Some protein surfaces offer a binder a greasy pocket; this one is mixed. The target is ThsB, a TIR-like domain protein from Thoeris, a bacterial system that defends against phage. One side of its site is a helix carrying L18, Q19, E22, G23, G26, Q27 and R29: an acid, small glycines and a basic end within a short stretch. Facing it are loops and a strand rich in positive charge (R97, R100, K101, R102, K103), beside two tryptophans, W119 and W121. A binder has to cover the nonpolar parts, satisfy the polar ones and answer the charge, all at once.

Target sequence: MSDSRQNVFVSFDYDNDLQLKEGLIGQSRNDNSPFDVADFSMKEAAPQSKWRKEARGRIERCSVVIVMCGQHTDKASGVSAEITIARELDKPYFLLRGYRKRKCVKPKSAKSTDKMYNWTWNNLELLLAGHR

The binder is a 91-residue minibinder. Four strands supply much of its contact surface, followed by a very acidic loop.

Starting binder sequence: EEEEDEVTITVVPVGATGSIAFFFVEITEGDISIFLYIRLDKKTGKVEIDELGENNPDDDDDEDDDDKKPVKVDPKLIKKAVEKAKKLAAQ

A model of the two together, with the target as the first chain:
Amino acid sequence: MSDSRQNVFVSFDYDNDLQLKEGLIGQSRNDNSPFDVADFSMKEAAPQSKWRKEARGRIERCSVVIVMCGQHTDKASGVSAEITIARELDKPYFLLRGYRKRKCVKPKSAKSTDKMYNWTWNNLELLLAGHR
Amino acid sequence: EEEEDEVTITVVPVGATGSIAFFFVEITEGDISIFLYIRLDKKTGKVEIDELGENNPDDDDDEDDDDKKPVKVDPKLIKKAVEKAKKLAAQ
């Protein structure tokens, strides 16, 4: 019962889309939320190998990665690295469109099969349960 | 009659930095809703709003939303949500 909510890592464009991460945190405070935000993207820092090792540790401890897509996500190298790490760790991840009224783009590392889903409660419930 | 004002507005404080308070907001009208992120400057009363996601029961998961118009929400409800955020910040 206490473990019904998934612990998520929120991948987001640190420089442009902080409101998307904050929005998910706010959403997680609903009593019926299927998730808790356990961790999220860090500001990239040198040396890159140290940053990547820390990001890997954070992602490893979460059960799933939610990738929030905004207007500049294709240029967010941190997001692309986090997706690559998720694949290496065999972590499920999915992409959400962050803004209902703005054009959102996928990260550069997304595969052609990675769909960007609309950010809805229903999609969150289905995607977190592993449904496609 | 049955459709009139089946409305909920949920305002959740999510943090503050200096004089600026942050809120996550869900506005539900019938079976649709929108998510907002509100930044309120408590010193000046200035409000900035980002429109985030939306709940639409007929969502088709299309990656391109050009064919799918954003759900419409009465602008007065957004104004009410801002007023609720201001009241919370004044406590």

Everything here, structures and outcomes alike, is computed, and no measured affinity backs any of it. In each round, substitutions are made on the running best, and they carry forward only if binding is predicted to improve.

Is binding to the target preserved in the V14I/E26Q/I34T/E63Q variant? In the starting design, V14 on strand 1 only grazes target E22, G26 and R29. E26 on strand 2 hydrogen-bonds target W121, I34 on strand 3 rests on target R100, and E63 in the loop forms a salt bridge with target K106.

Result: No, it is predicted to be reduced, and the starting design stays the running best. I14 sits more firmly on target E22 and G26, and Q26 keeps its bond to W121. But T34 loses R100, Q63 loses its salt bridge, and L52's backbone pairing with R100 disappears. Threonine, smaller and more polar than isoleucine, may simply cover R100 less well.

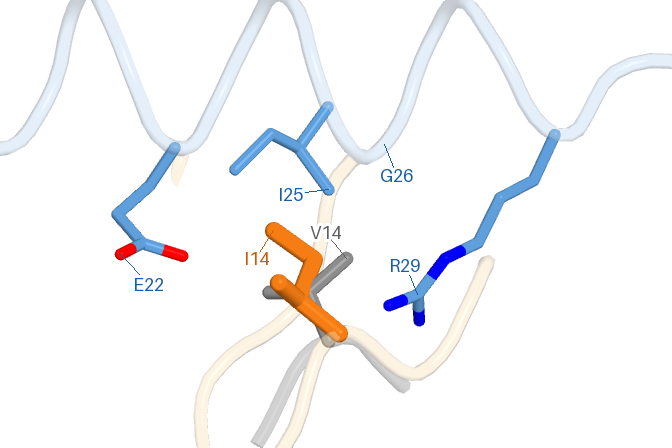
V14I with target E22, I25, G26 and R29; the old side chain is gray, the new one orange and the target's residues blue. Here and below, any dashes link polar atoms that lie close in one sampled model; the discussion ignores those that don't recur across predictions.

E63A/K69E: keep or toss, binding-wise? E63 still holds its salt bridge with target K106, while K69, further along the loop, has no steady contact with the target.

Result: Keep; predicted binding improves, and both substitutions carry forward. A63 now lies against target K115 and Y117, L52 gains target Q19, and G53 pairs backbone to backbone with target G98. E69 still touches nothing steadily, but trading a positive charge for a negative one plausibly suits so basic a target. The round doesn't separate the two changes.

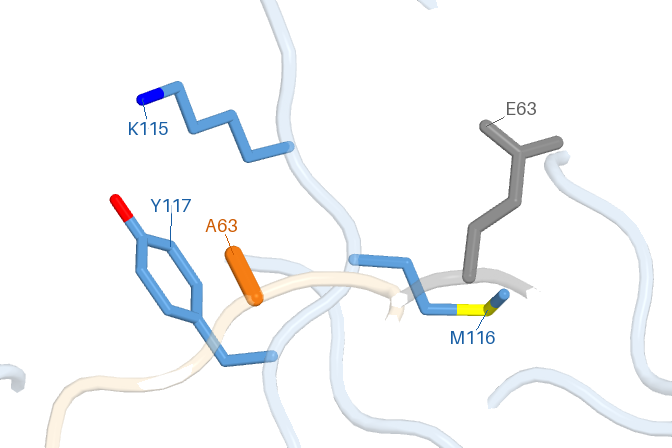
E63A near target K115, M116 and Y117, with the old binder laid onto the new pose.

Is binding lost with V14L/L52I/E54D/D61E? V14 remains a light contact. L52, on strand 4, packs against target Q19, Y99 and W119 while its backbone pairs with R100. E54 contacts target R100 and forms a salt bridge with it, and D61 in the loop has a salt bridge with target R132 and a backbone hydrogen bond to N123.

Result: Yes, predicted binding declines by a large margin, and the running best stands. I52 swaps target Q19 for L20 but keeps Y99, W119 and the backbone pairing. D54 keeps its salt bridge, while E61 loses R132. Nearby acids even gain salt bridges with target K103 and K106, so the contacts don't explain so large a drop.

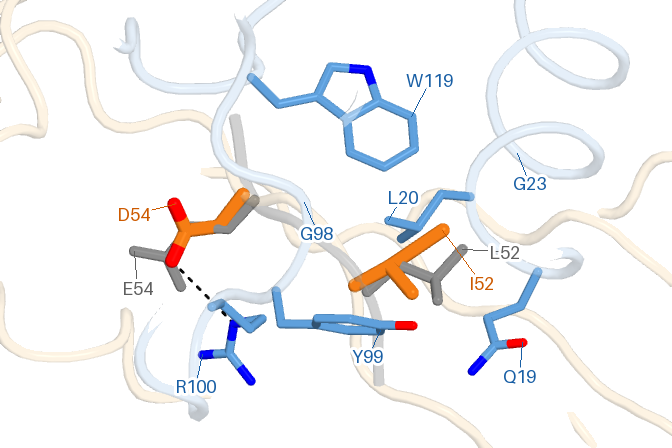
L52I and E54D among target Q19, L20, G23, G98, Y99, R100 and W119.

I wonder if you could help me understand the effect of F24Q/A63G on how well the binder recognises the target. F24, on strand 2, covers target G23, G26 and Q27, and A63 lies against target K115 and Y117.

Result: Recognition is predicted to suffer, so neither substitution is kept. Q24 still reaches target G23 and G26 but drops Q27. G63 makes new backbone hydrogen bonds to target R97 and M116, while L52 loses Q19 and G53 loses G98. A polar glutamine is probably a poor stand-in for an aromatic ring over this glycine-rich stretch, though A63G may share the blame.

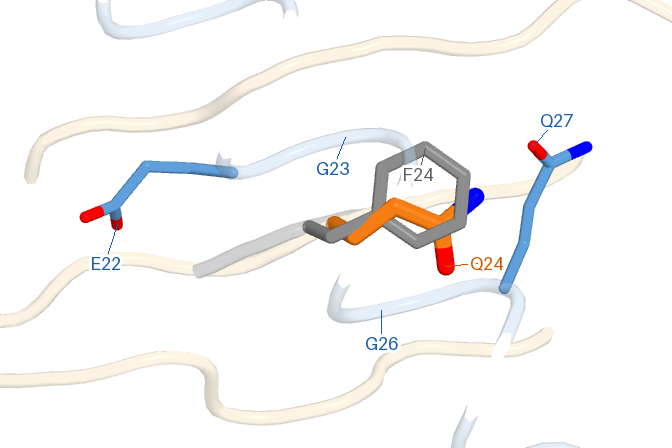
F24Q beside target E22, G23, G26 and Q27.

Does F24M/D64E strengthen how the binder holds onto the target? F24 again starts on target G23, G26 and Q27. D64, in the acidic loop, has no steady contact.

Result: No, predicted binding gets much weaker, and the running best is unchanged. M24 keeps all three of F24's contacts, and E64 merely comes near target M116. As in the previous round, L52 loses target Q19 and G53 loses G98. Methionine is nonpolar but not aromatic, so the ring itself may matter here; D64E cannot be ruled out as a cause.

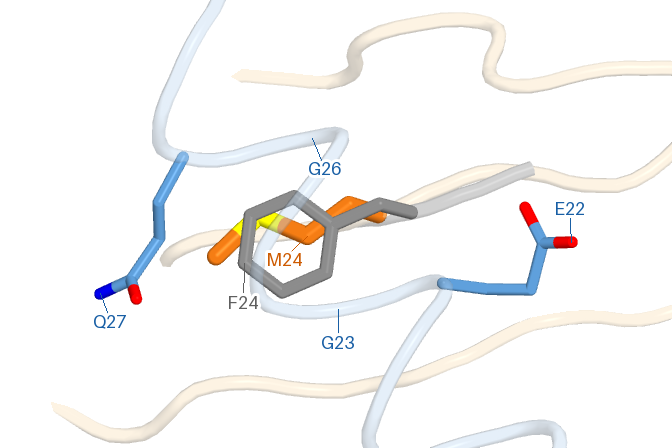
F24M beside target E22, G23, G26 and Q27.

Is binding to the target preserved in the Y37R/L52W variant? Y37, on strand 3, packs against target Q19 and E22. L52 covers target Q19, Y99 and W119, with its backbone paired to R100.

Result: No, it is predicted to be greatly reduced, and both substitutions are dropped. The modelled pose is too uncertain for new contacts to be read from it. Tryptophan is much larger than leucine and may not fit at position 52, but Y37R changes a contact residue too.

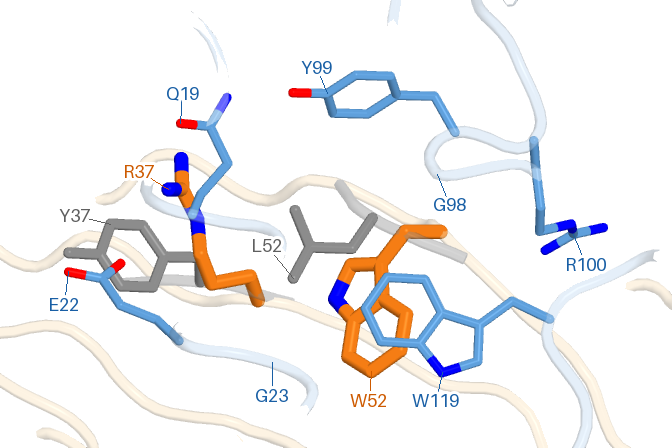
Y37R and L52W with target Q19, E22, G23, G98, Y99, R100 and W119.

V14E/L52W/D59H/P70Y: keep or toss, binding-wise? V14 skims target E22, I25, G26 and R29, and L52 has the contacts just described. In the loop, D59 touches target N118 and P70 rests on target R100 and K101.

Result: Toss; predicted binding is far worse, and the running best holds. Again there is no trustworthy pose to interpret. V14E would bring a negative charge close to target E22, a likely source of repulsion, but with four changes at once the cause stays open.

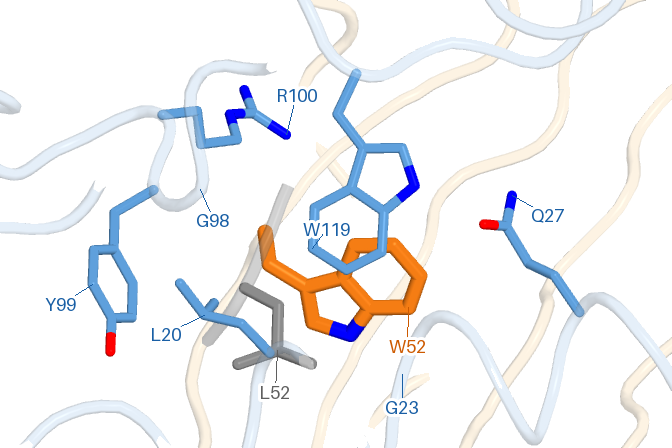
L52W with target L20, G23, Q27, G98, Y99, R100 and W119.

Is binding lost with T10F/F22H/E51L/E54Q? T10 on strand 1 and F22 on strand 2 have no steady target contact. On strand 4, E51 forms salt bridges with target R100 and K101, and E54 forms one with R100.

Result: No, it is predicted to be gained, and all four substitutions carry forward. F10 now packs against target R29 and N30, and H22 hydrogen-bonds target E22. L51 still covers K101 and Q54 still covers R100, without their salt bridges. Y37 gains a hydrogen bond to target E22, and D59 picks up a salt bridge with R100. New contacts from two formerly idle positions may outweigh the lost charge pairs, though no single change can be credited.

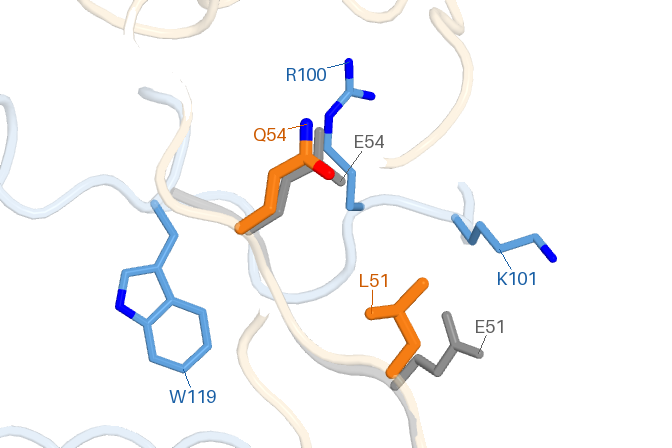
E51L and E54Q near target R100, K101 and W119.

I wonder if you could help me understand the effect of Y37P/N56D/D60E/D65E on how well the binder recognises the target. Y37 now packs against target Q19 and E22 and hydrogen-bonds E22. In the loop, D60 hydrogen-bonds target T120 and N122, while N56 and D65 lightly approach T120 and R97.

Result: Recognition is predicted to suffer badly, and none of the four is kept. P37 has only a weak brush with target Q19. E60 trades its old bonds for a backbone one to target N118, and R39 gains a salt bridge with E22. Proline has neither tyrosine's ring nor its hydroxyl, which probably hurts at position 37, though three loop changes came with it.

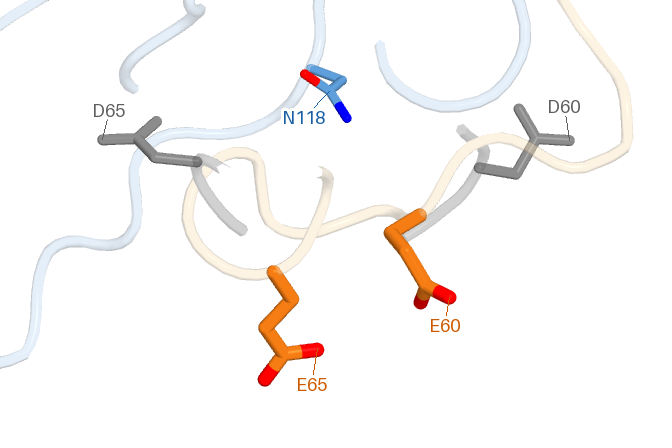
D60E and D65E near target N118, with the old binder laid onto the new pose.

Does F24Y/D59A/D60N/D62N strengthen how the binder holds onto the target? F24 covers target G23, G26 and Q27. D59 has a salt bridge with target R100 and contacts N118, D60 hydrogen-bonds T120 and N122, and D62 sits loosely by M116, Y117 and N118.

Result: No, predicted binding stays roughly where it was, so the running best is kept as it is. Y24 holds all three of F24's contacts and adds a hydrogen bond to target Q27. A59, N60 and N62 have no steady contact, and L52's backbone pairing with R100 is lost. Tyrosine keeps the ring and adds a polar group, which may offset what the loop gives up.

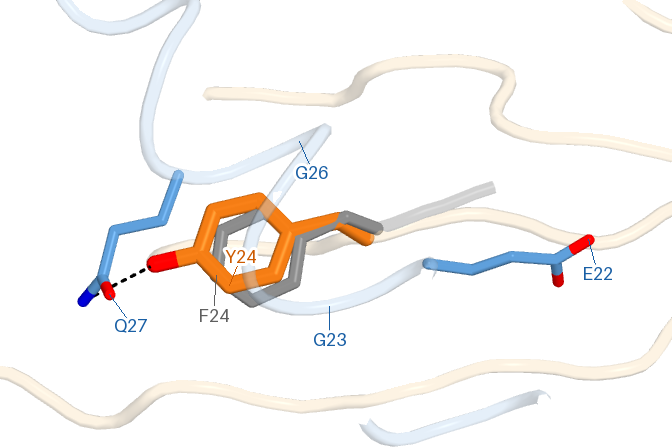
F24Y beside target E22, G23, G26 and Q27.

Is binding to the target preserved in the F35M/D65H variant? F35, on strand 3, packs against target W119 and W121. D65 only skirts target R97.

Result: Yes, it is predicted to be essentially preserved, but with no gain the pair isn't carried forward. M35 keeps target W119 and exchanges W121 for Q27, while H65 makes a backbone hydrogen bond to R97. Methionine is still nonpolar, which may be enough at this position.

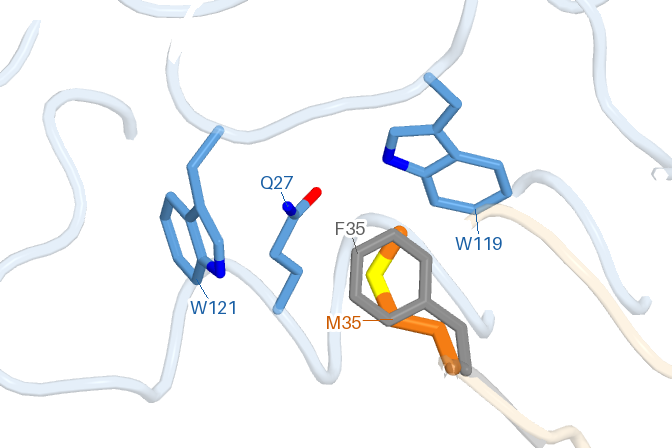
F35M with target Q27, W119 and W121.

F24Y/G53Y: keep or toss, binding-wise? F24 has its usual place on target G23, G26 and Q27. G53, on strand 4, barely meets target G98 and W119.

Result: Keep; predicted binding improves, and both substitutions carry forward. Y24 again adds a hydrogen bond to target Q27. Y53 spreads over target R97, Y99, R100, N118 and W119, and hydrogen-bonds N118. Glycine has no side chain to offer, so a large aromatic one there likely helps, although F24Y changed alongside it.

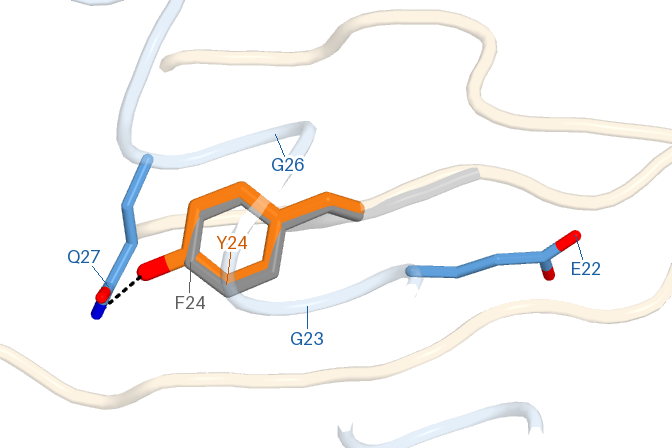
F24Y beside target E22, G23, G26 and Q27.

Is binding lost with D65E/D66T? D65 has no steady contact at this point, while D66 forms a salt bridge with target K103.

Result: No, it is predicted to be preserved, at about the same level, and the running best remains. E65 forms a salt bridge with target R97, but D64 gives up its own to the same residue, and T66 loses K103. One acid seems to replace another at R97, which may be why little changes.

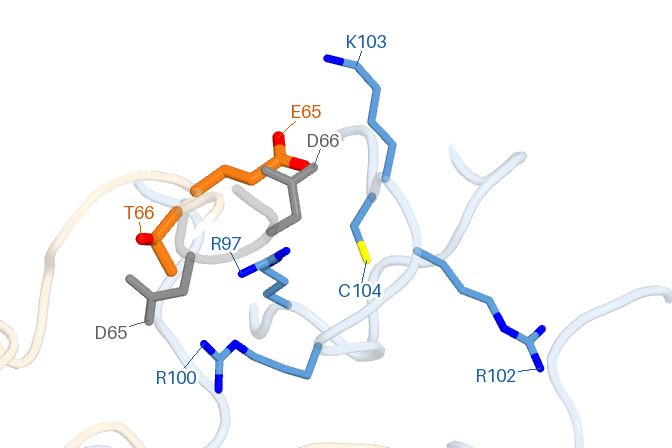
D65E and D66T near target R97, R100, R102, K103 and C104, with the old binder laid onto the new pose.

I wonder if you could help me understand the effect of Y37F/L52M on how well the binder recognises the target. Y37 packs against target Q19 and E22 and hydrogen-bonds E22. L52 covers target Q19, Y99 and W119, its backbone paired with R100.

Result: Recognition is predicted to suffer severely, and both substitutions are dropped. F37 keeps the packing but lacks the hydroxyl, so the bond to target E22 goes. M52 holds W119 and gains L20, but loses Q19, Y99 and the backbone pairing. The loss of polar contact at E22 is a plausible factor; the round can't weigh it against L52M.

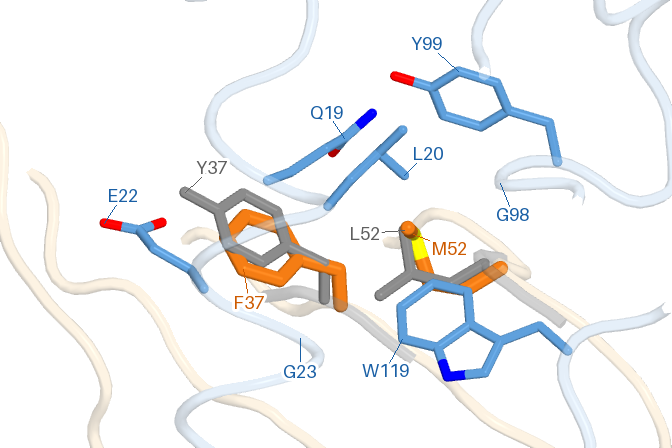
Y37F and L52M with target Q19, L20, E22, G23, G98, Y99 and W119.

Does Y37L/D66E strengthen how the binder holds onto the target? Y37 has the same packing and hydrogen bond as before, and D66 has its salt bridge with target K103.

Result: No, predicted binding gets weaker, and the running best stays. L37 touches only target Q19, having lost E22 altogether. E66 loses K103, and K68's backbone hydrogen bond to R100 is gone. Leucine can't hydrogen-bond an acid, which probably counts against it here.

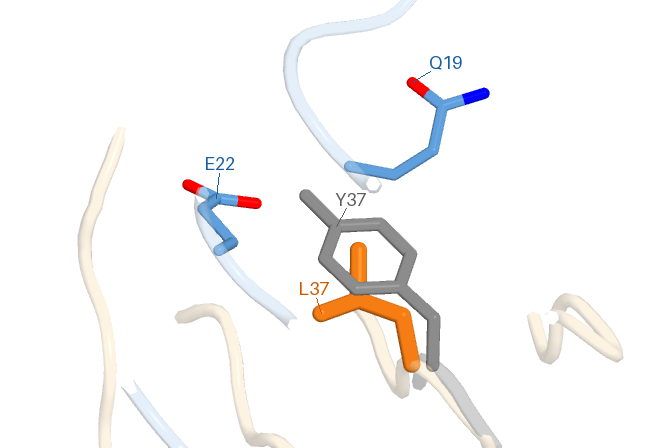
Y37L beside target Q19 and E22.

Is binding to the target preserved in the V12Q/E26M variant? V12, on strand 1, packs against target G26 and R29. E26 packs against target W121 and hydrogen-bonds it.

Result: No, it is predicted to be greatly reduced, and neither change is kept. The pose is too unsure to show what replaces the old contacts. The pair puts a polar side chain where a nonpolar one sat, and the reverse, which may be the trouble.

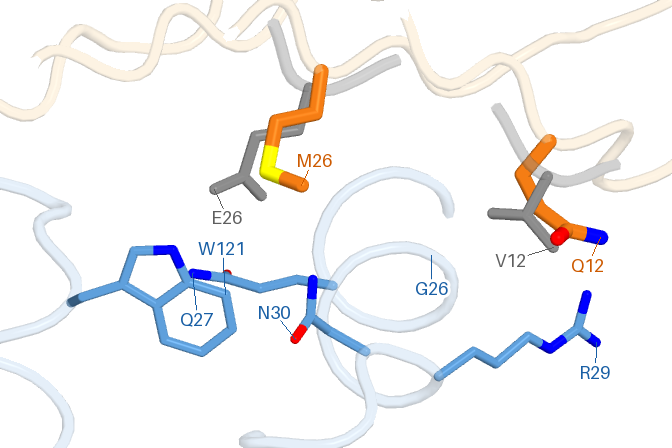
V12Q and E26M with target G26, Q27, R29, N30 and W121.

G15R/L52I: keep or toss, binding-wise? G15, on strand 1, just reaches target E22, and L52 has its full set of contacts with Q19, Y99, W119 and R100.

Result: Toss; predicted binding is far worse, and the running best is untouched. R15 does form a salt bridge with target E22, but H22 loses its contacts with that same residue. I52 keeps only W119. The added arginine may compete with H22 for E22, so a new salt bridge need not be a net gain.

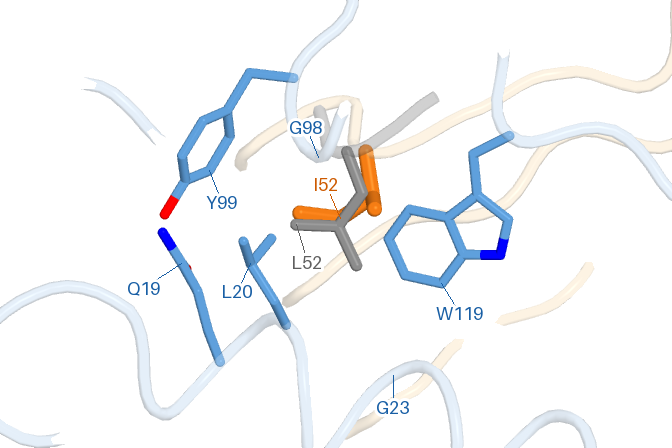
L52I with target Q19, L20, G23, G98, Y99 and W119.

Is binding lost with A63Q/K68R? A63 now sits only loosely near target N118, and K68 hydrogen-bonds target R100 through its backbone.

Result: No, it is predicted to be preserved, about level with the running best, which therefore stays. Q63 is no closer to N118, and R68 makes the same backbone bond. That bond doesn't depend on the side chain, which likely explains the tolerance at 68.

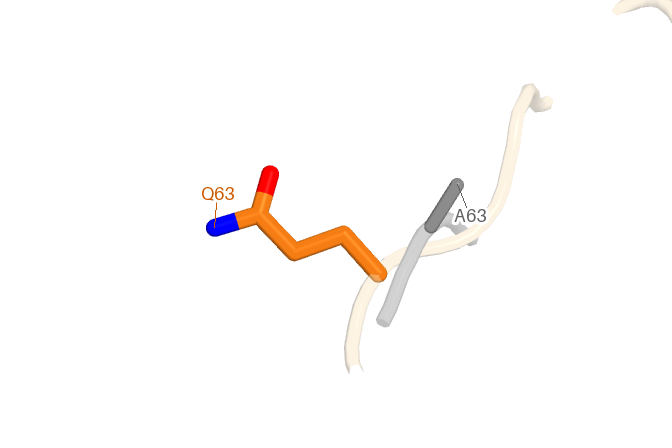
A63Q, with no target residue close enough to be drawn.

The overall best is therefore the F24Y/G53Y design, built on the two earlier improvements. It is predicted to bind far better than the start, with a confidently modelled interface.

Final binder sequence: EEEEDEVTIFVVPVGATGSIAHFYVEITEGDISIFLYIRLDKKTGKVEIDLLYQNNPDDDDDADDDDKEPVKVDPKLIKKAVEKAKKLAAQ

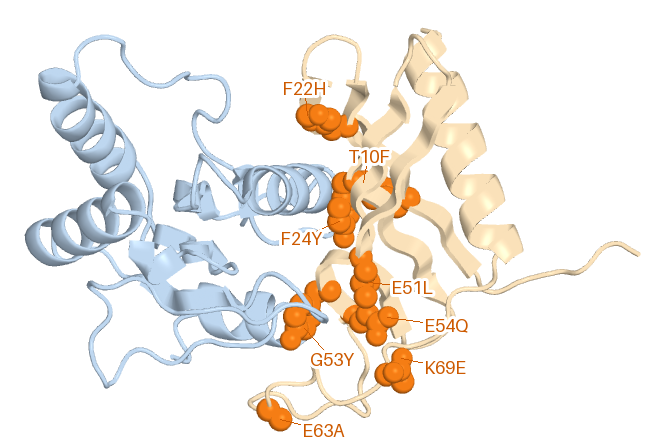
The whole final complex, target pale blue and binder pale orange, with the side chains that differ from the start as orange spheres.

What does this target want from a binder? Over the helix, the predictions favor an aromatic side chain at 24, with tyrosine able to add a bond to target Q27; glutamine and methionine both came with losses. Position 37 favors tyrosine, which pairs packing with a hydrogen bond to target E22: every set that replaced it fared worse, though always with other changes. F10 and H22 add contacts at target R29, N30 and E22, and V12 and E26 look best left alone.

Against target Y99 and W119, the predictions favor leucine at 52. Isoleucine, methionine and tryptophan each appeared only in sets that were far worse, but never by themselves. Tyrosine at 53 adds broad contact beside it, while 35 seems to need only a nonpolar side chain.

The acidic loop suits the basic face of the target, yet its individual charges look partly interchangeable, and some salt bridges were lost without predicted harm. What to avoid, then, is giving up the central contacts at 37 and 52 for a new charge pair elsewhere, or crowding target E22 once it is already satisfied.